# A nanobody against a rhodanese domain-containing protein

A glutamine on a short strand sits in the middle of this binding site, with hydrophobic side chains next to it and charged ones farther out. The target is a rhodanese domain-containing protein from the Bacteria candidate phyla, and the binder is a 122-residue nanobody. All structures here, and all gains, losses and ties in binding, are computed rather than measured.

Target sequence: MKPKDLKSKITNKEEFILLDVREREEFEPENTIPGAQNMPMGKVFLEAAKGNLPKDKKIITICKKGGRCEIVARELEKKGYDIEHLEGGIDAWKEEAS

Starting nanobody: QVQLQESGGGLVQAGDSLRLSCTTSGSTLSDYSMGWFRQAPGEEREFGASILRGGSTDYADSVKGRFTISRDNAKNTVYLQMNSLKAEDTAVYYCAATLGNILRVSDLYDYWGQGTQVTVSS

This is the structural model for those sequences.
């Protein structure tokens, strides 16, 4: 998903999950996307295995540059999640949101 | 910020019903998704039920069909109606609040109540 598409979802007040997969130490409220919950990549896989991530809602993974969140999105898509990553991560989001 | 206070716990017999309340102060309940978690002695905190800002509900398999979560935003209160109680429902029950939409993971909740004891004797 491109930053422009995510901006449209937020503007239209669509229901979805924002999942920031950075390490906790990297997660700052002022340097993330509003409404994001932080869950480091390893914990995402653990909680998915426990059945604690919803499959009936769109999940958008975010990280700094798009790498880690792409890995998470690809692996969970194989398991039937409605999931994709934010292309270019938070860095690309900041450029589009300005 | 947001303060949460549970009430309505107590000692009951198996098969009885209880209703727990969770009252919020310091902010407007309508902005939050809410969850009920429980913890038996020596066990990890376990998801029970959750309700989104929009009213959509979710339940752990162990309580589905017996427990009902509801919200009254005008009273800043969330309820957990517990029917057909079993001995295995004995625990401290906690309410919790988050601005997010992942509701089964306790670490993702920002505000927690102090808990209320529910004891179900057989």
């Amino acid at each position: 998903m491109k930053p422009k598409d995510l901006k449209s979802k937020i503007t239209n007040k669509e229901e979805f999950i924002l999942l920031d997969v950075r390490e906790r130490e990297e997660f700052e409220p002022e340097n993330t996307i509003p409404g994001a919950q932080n869950m480091p990549m390893g914990k995402v896989f653990l909680e998915a295995a426990k059945g604690n991530l919803p499959k009936d809602k769109k999940i958008i993974t975010i990280c700094k540059k798009g790498g880690r969140c792409e890995i998470v999105a690809r692996e969970l898509e194989k398991k039937g999640y409605d999931i994709e990553h934010l292309e270019g991560g938070i860095d690309a989001w900041k450029e589009e949101a300005s | 910020q947001v303060q949460l206070q549970e009430s309505g716990g107590g000692l009951v017999q198996a098969g009885d019903s209880l209703r727990l309340s969770c009252t919020t102060s310091g902010s407007t309940l309508s902005d939050y998704s809410m969850g009920w978690f429980r913890q038996a002695p020596g066990e990890e905190r376990e998801f029970g039920a959750s309700i989104l800002r929009g009213g959509s509900t979710d339940y752990a398999d162990s309580v589905k069909g017996r427990f009902t979560i509801s919200r009254d935003n005008a009273k800043n209160t969330v309820y957990l109606q517990m029917n057909s109680l079993k001995a295995e429902d004995t625990a401290v029950y906690y309410c919790a609040a988050t601005l997010g939409n992942i509701l089964r993971v306790s670490d993702l909740y920002d505000y927690w109540g102090q808990g209320t004891q529910v004891t179900v004797s057989s």

Numbering is sequential along each chain and follows no antibody scheme. The glutamine is the target's Q37, and the nanobody initially meets the site through its CDR3 loop. Each variant makes one change to the best design so far and is compared with it.

## L108->H

The binder's L108, in CDR3, rests against the target's Q37 and M39. Replacing it with histidine is predicted to reduce affinity sharply. No reliable bound arrangement emerges, so there are no new contacts to read. A rigid, flat ring may fit this stretch of strand poorly. Leucine stays.

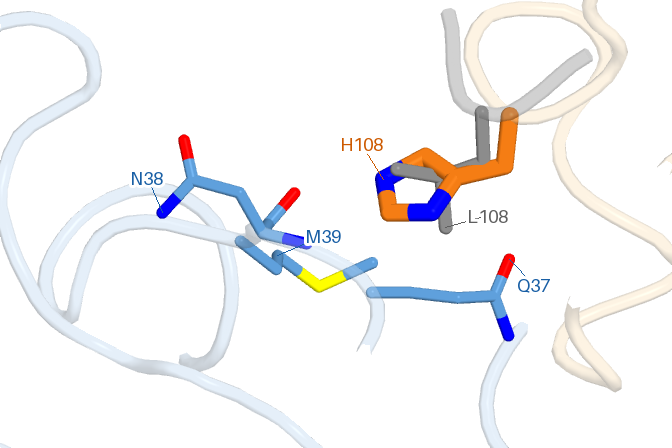
L108->H beside the target's Q37, N38 and M39, with the old side chain in gray, the new one in orange and target residues in blue. Throughout, dashed lines are the polar contacts of just the one model drawn; the description keeps to bonds found in a majority of the models.

## G100->L

G100 in the binder's CDR3 only grazes the target's G35 and Q37. Predicted binding after G100->L is far worse than that of the best design so far, and the change is dropped. The complex cannot be modelled with confidence. There may be no room for a side chain, or the loop may need a backbone shape that glycine adopts most easily.

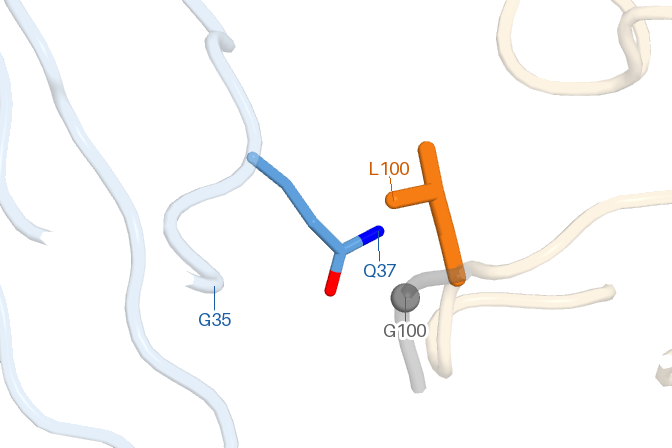
G100->L near the target's G35 and Q37.

## G100->Y

The same glycine, lying lightly over the target's G35 and Q37, now becomes tyrosine. This is expected to make the binder much less potent, so glycine remains. Again the placement is uncertain. An aromatic ring with a hydroxyl seems no easier to accommodate than leucine.

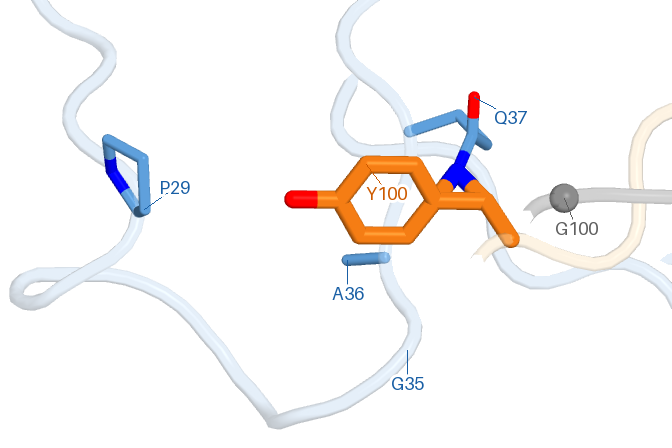
G100->Y with the target's P29, G35, A36 and Q37.

## N101->W

The binder's N101, also in CDR3, hydrogen-bonds to the backbone of the target's F16, while its own backbone bonds to Q37. With N101->W, the modelled association improves, and the change is carried forward.

Tryptophan lies against the target's E15, I17 and K57 and keeps a hydrogen bond to the F16 backbone. The bond to Q37 is lost, as is the neighboring I102's contact with Q37. The broad indole probably more than compensates by covering I17 and the aliphatic parts of the charged side chains.

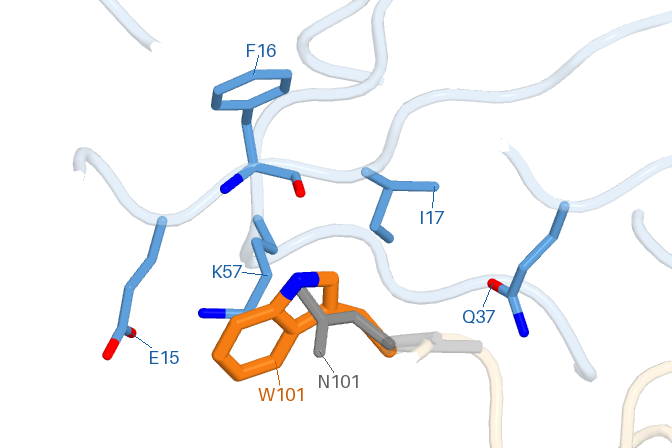
N101->W among the target's E15, F16, I17, Q37 and K57.

## S106->L

The binder's S106 is in CDR3 but has no lasting contact with the target. The S106->L variant is predicted to bind about equally well. Leucine does not engage the target either, which likely explains why the added hydrophobic surface earns nothing. Serine is retained.

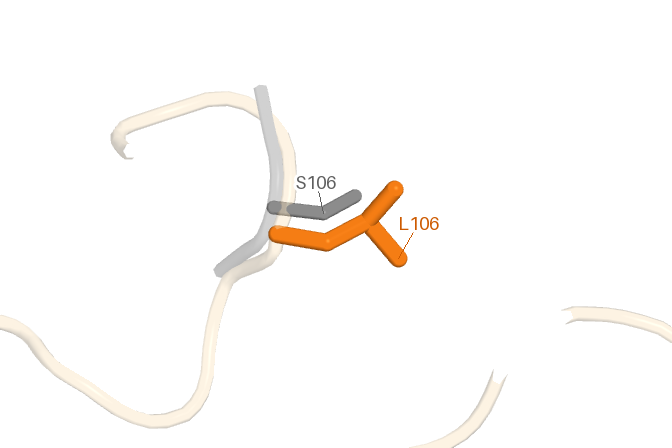
S106->L, with no target residue near enough to be drawn.

## L108->Q

The binder's L108, still against the target's Q37 and M39, becomes glutamine. In the computed complex this is an affinity-enhancing change, and it joins W101 in the best design so far.

Q108 hydrogen-bonds to the backbone of the target's N38, bonds to Q37 through its own backbone, and still touches M39. The binder's I102 also gains contact with M39. A flexible amide can plausibly satisfy polar groups along the strand that leucine cannot bond with. Histidine is polar too, so reach and geometry appear to matter.

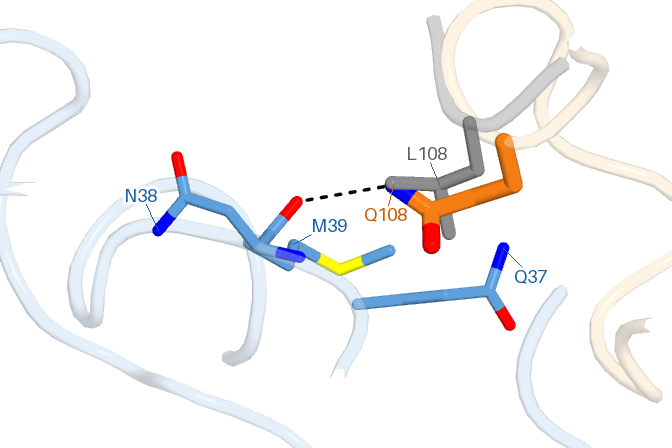
L108->Q alongside the target's Q37, N38 and M39.

## V105->L

V105 in the binder's CDR3 sits against the target's M39 and the helix residue E47. After V105->L, computed binding is much weaker than that of the best design so far, and valine is kept.

Leucine retains these contacts and also reaches the target's N52, so lost contacts do not explain the drop. Valine may already match the available space, with a longer side chain displacing the loop.

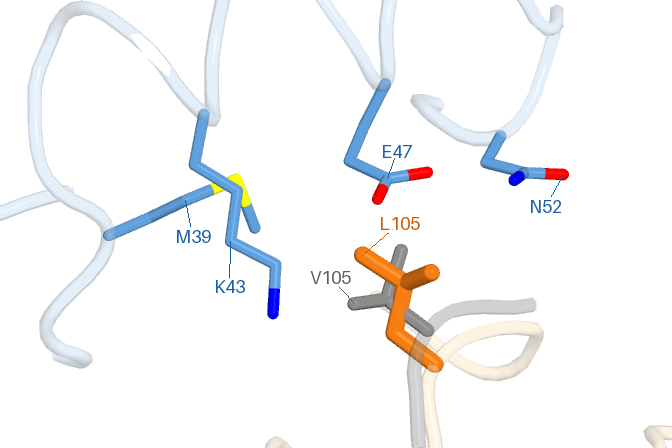
V105->L with the target's M39, K43, E47 and N52.

## I102->L

The binder's I102, in CDR3, nestles among the target's I17, M39 and L53, a hydrophobic patch. I102->L is predicted to leave the binder less potent and is not adopted.

Leucine still touches I17 but exchanges M39 and L53 for Q37 and P54. The two isomers are similar in size and hydrophobicity, which suggests that the patch prefers the shape of isoleucine, branched close to the backbone.

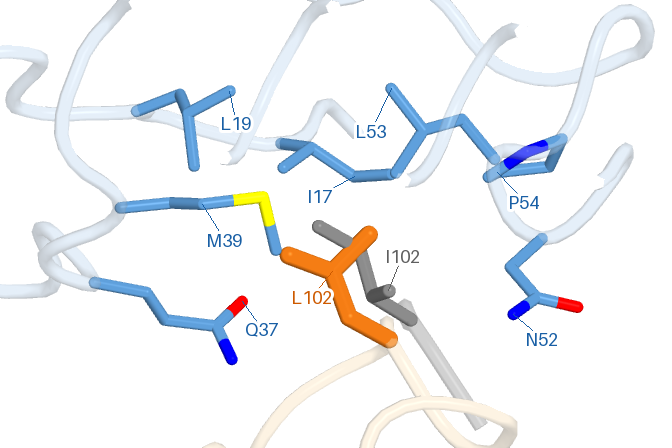
I102->L amid the target's I17, L19, Q37, M39, N52, L53 and P54.

## R104->Y

R104 in the binder's CDR3 leans on N52 in a target loop. With R104->Y, the predicted association deteriorates greatly, so arginine stays. Tyrosine touches N52 as well, and the contacts leave the result unexplained. Arginine's flexibility or charge may matter, but this variant cannot separate the two.

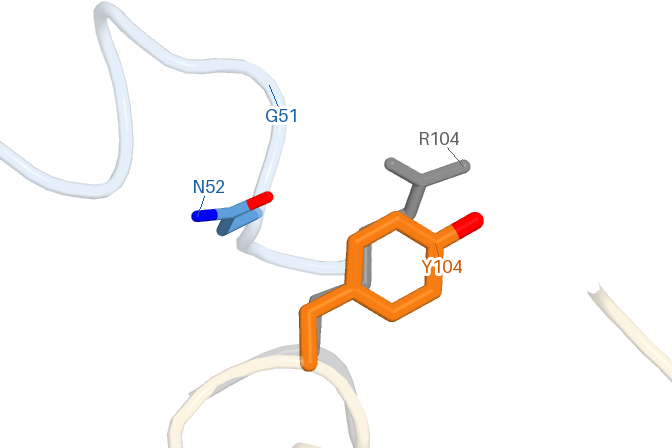
R104->Y next to the target's G51 and N52.

## I102->M

Methionine now replaces the binder's I102 in the patch formed by the target's I17, M39 and L53. This variant is expected to bind far worse and is set aside.

Methionine keeps all of those partners and adds L19 and P54, so touching more residues is no guarantee of a better design. Taken with leucine, the result suggests that a compact, beta-branched side chain holds the loop in place better than a more mobile one.

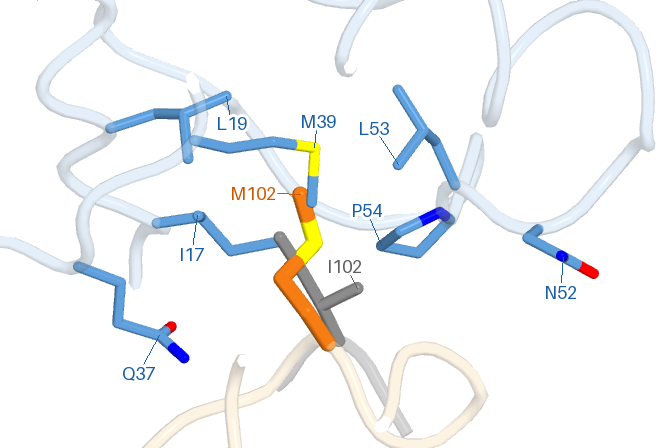
I102->M with the target's I17, L19, Q37, M39, N52, L53 and P54.

## T98->K

The binder's T98, near the start of CDR3, just brushes the target's Q37. T98->K is computed to be a strongly affinity-reducing change, and threonine remains. The prediction gives no dependable complex. A long, charged side chain might crowd Q37 or disturb the base of the loop.

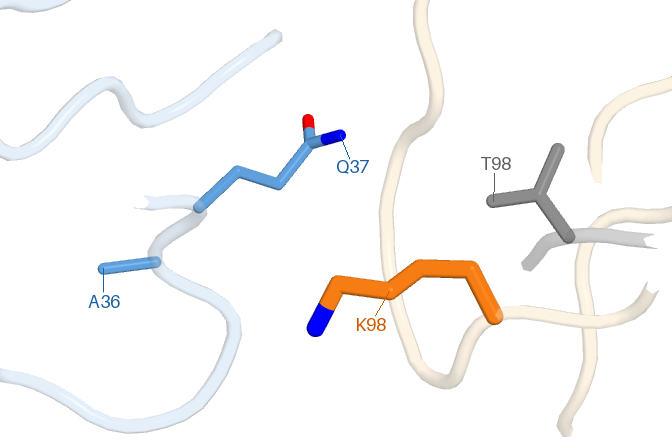
T98->K near the target's A36 and Q37.

## D107->Y

D107 in the binder's CDR3 forms a salt bridge with K43 on a target helix. Modelled binding after D107->Y falls far below that of the best design so far, which keeps its aspartate.

Tyrosine lies against the target's M39 and K43 but has no negative charge to offer the lysine. The added packing apparently cannot replace the ion pair.

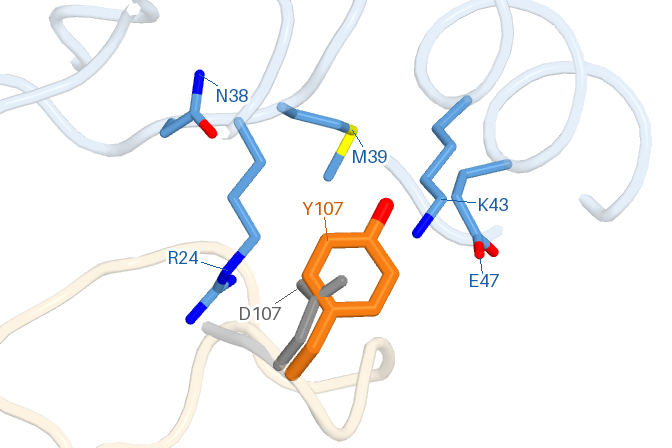
D107->Y with the target's R24, N38, M39, K43 and E47.

## V105->A

The binder's V105, in contact with the target's M39 and E47, is shortened to alanine. The prediction is a much less potent binder, and the change is discarded. No trustworthy binding geometry is found. Alanine probably leaves a gap over M39, and since leucine also fares badly, the position seems to need something close to valine's size and shape.

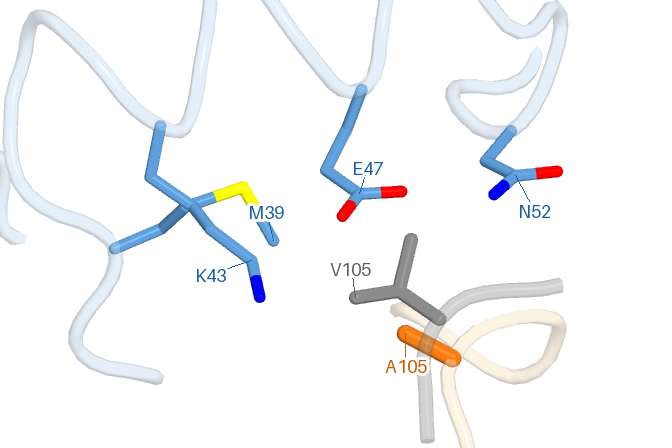
V105->A with the target's M39, K43, E47 and N52.

## G100->W

In the best design so far, the binder's G100 makes only glancing contact with the target's Q37. With G100->W, the computed association weakens severely, and glycine is kept.

This time the complex can be modelled, with tryptophan against the target's G35 and Q37. Those contacts do not account for the loss. As with leucine and tyrosine, making room for the side chain may pull the loop out of its preferred shape.

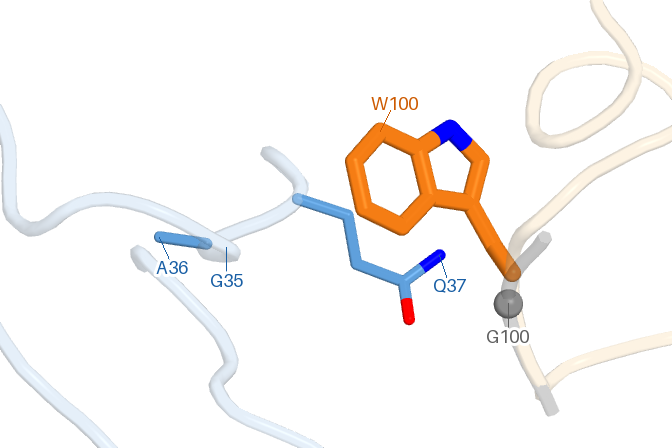
G100->W beside the target's G35, A36 and Q37.

## L52->R

The binder's L52 lies in CDR2 and makes no persistent contact with the target. The L52->R variant is predicted to bind better and becomes the best design so far.

Arginine forms a salt bridge with the target's D56 and lies along K57, in the same target loop. It thereby comes close to the lysine's positive charge, but the attraction to D56 and the added packing seem to outweigh the repulsion. Its length likely lets it cross a gap that leucine cannot.

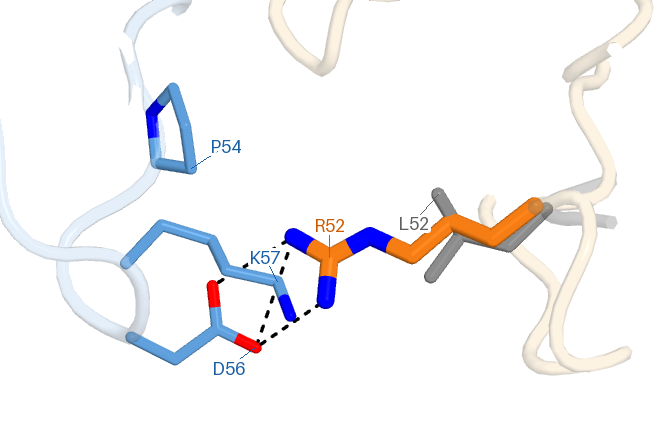
L52->R with the target's P54, D56 and K57.

## G100->I

The binder's G100, still only skimming the target's Q37, becomes isoleucine. This change is predicted to lower affinity by a large margin and is not carried forward.

Isoleucine presses against Q37, while the binder's D107 loses a salt bridge with the target's R24 that is present in the best design so far. A loss several residues away suggests that the loop shifts. This fits the other replacements of G100, where aliphatic and aromatic side chains alike are disfavored.

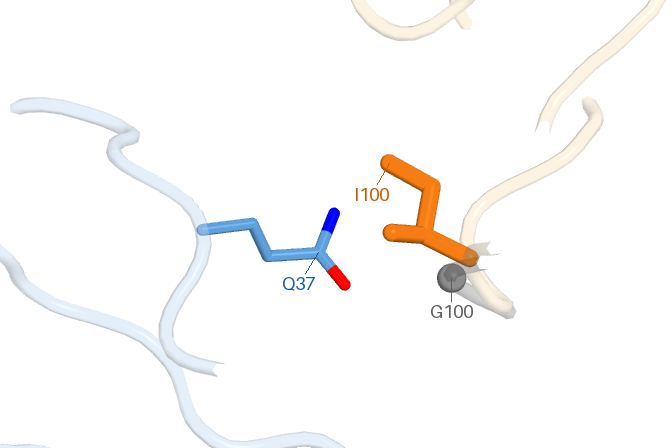
G100->I beside the target's Q37.

## W101->V

The binder's W101 spreads across the target's E15, I17 and K57. Predicted binding after W101->V is far poorer than that of the best design so far, so tryptophan stays.

Valine keeps the I17 contact and makes a backbone hydrogen bond to Q37, but it no longer reaches E15 or K57. The salt bridge from the binder's D107 to the target's R24 also disappears. Asparagine and valine both trail tryptophan, which points to broad coverage, beyond hydrophobicity alone, as the likely advantage.

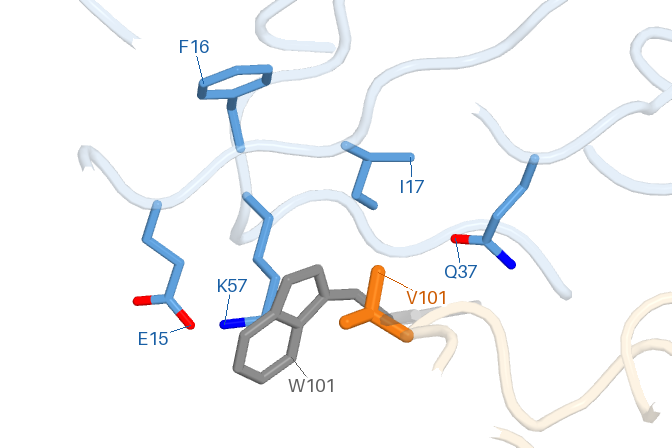
W101->V among the target's E15, F16, I17, Q37 and K57.

## The design with N101->W, L108->Q and L52->R

The best design overall combines these three changes. It is predicted to bind far better than the starting nanobody, and its interface is modelled with confidence. In this complex Q108 also bonds to the target's Q37 through its side chain, and W101 no longer shows the hydrogen bond to F16.

Final nanobody: QVQLQESGGGLVQAGDSLRLSCTTSGSTLSDYSMGWFRQAPGEEREFGASIRRGGSTDYADSVKGRFTISRDNAKNTVYLQMNSLKAEDTAVYYCAATLGWILRVSDQYDYWGQGTQVTVSS

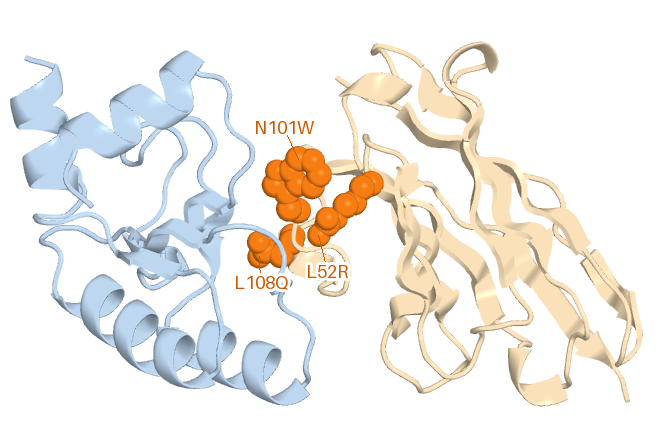
The whole final complex, with the target in pale blue, the binder in pale orange and the side chains that differ from the start as orange spheres.

## What this target wants from a binder

The predictions favor a closely fitted hydrophobic center in CDR3: isoleucine at binder position 102 against the target's I17, M39 and L53, and valine at 105 against M39 and E47. Beside these, they favor a broad aromatic side chain at 101 to cover the target's E15, I17 and K57, and a flexible amide at 108 to hydrogen-bond along Q37 and N38.

Around this center, they favor complementary charges, with the binder's D107 facing the target's R24 and K43 and the binder's R52 reaching the target's D56. Arginine is also preferred to tyrosine at binder position 104, for reasons that remain unclear, while serine and leucine do about equally well at 106.

In the binder, the predictions argue against bulk at G100, lysine at 98, histidine at 108, shrinking W101, trading the charge of D107 for packing, and even conservative swaps at I102 or V105. Extra contacts seem to help only when they preserve the existing fit of the loop.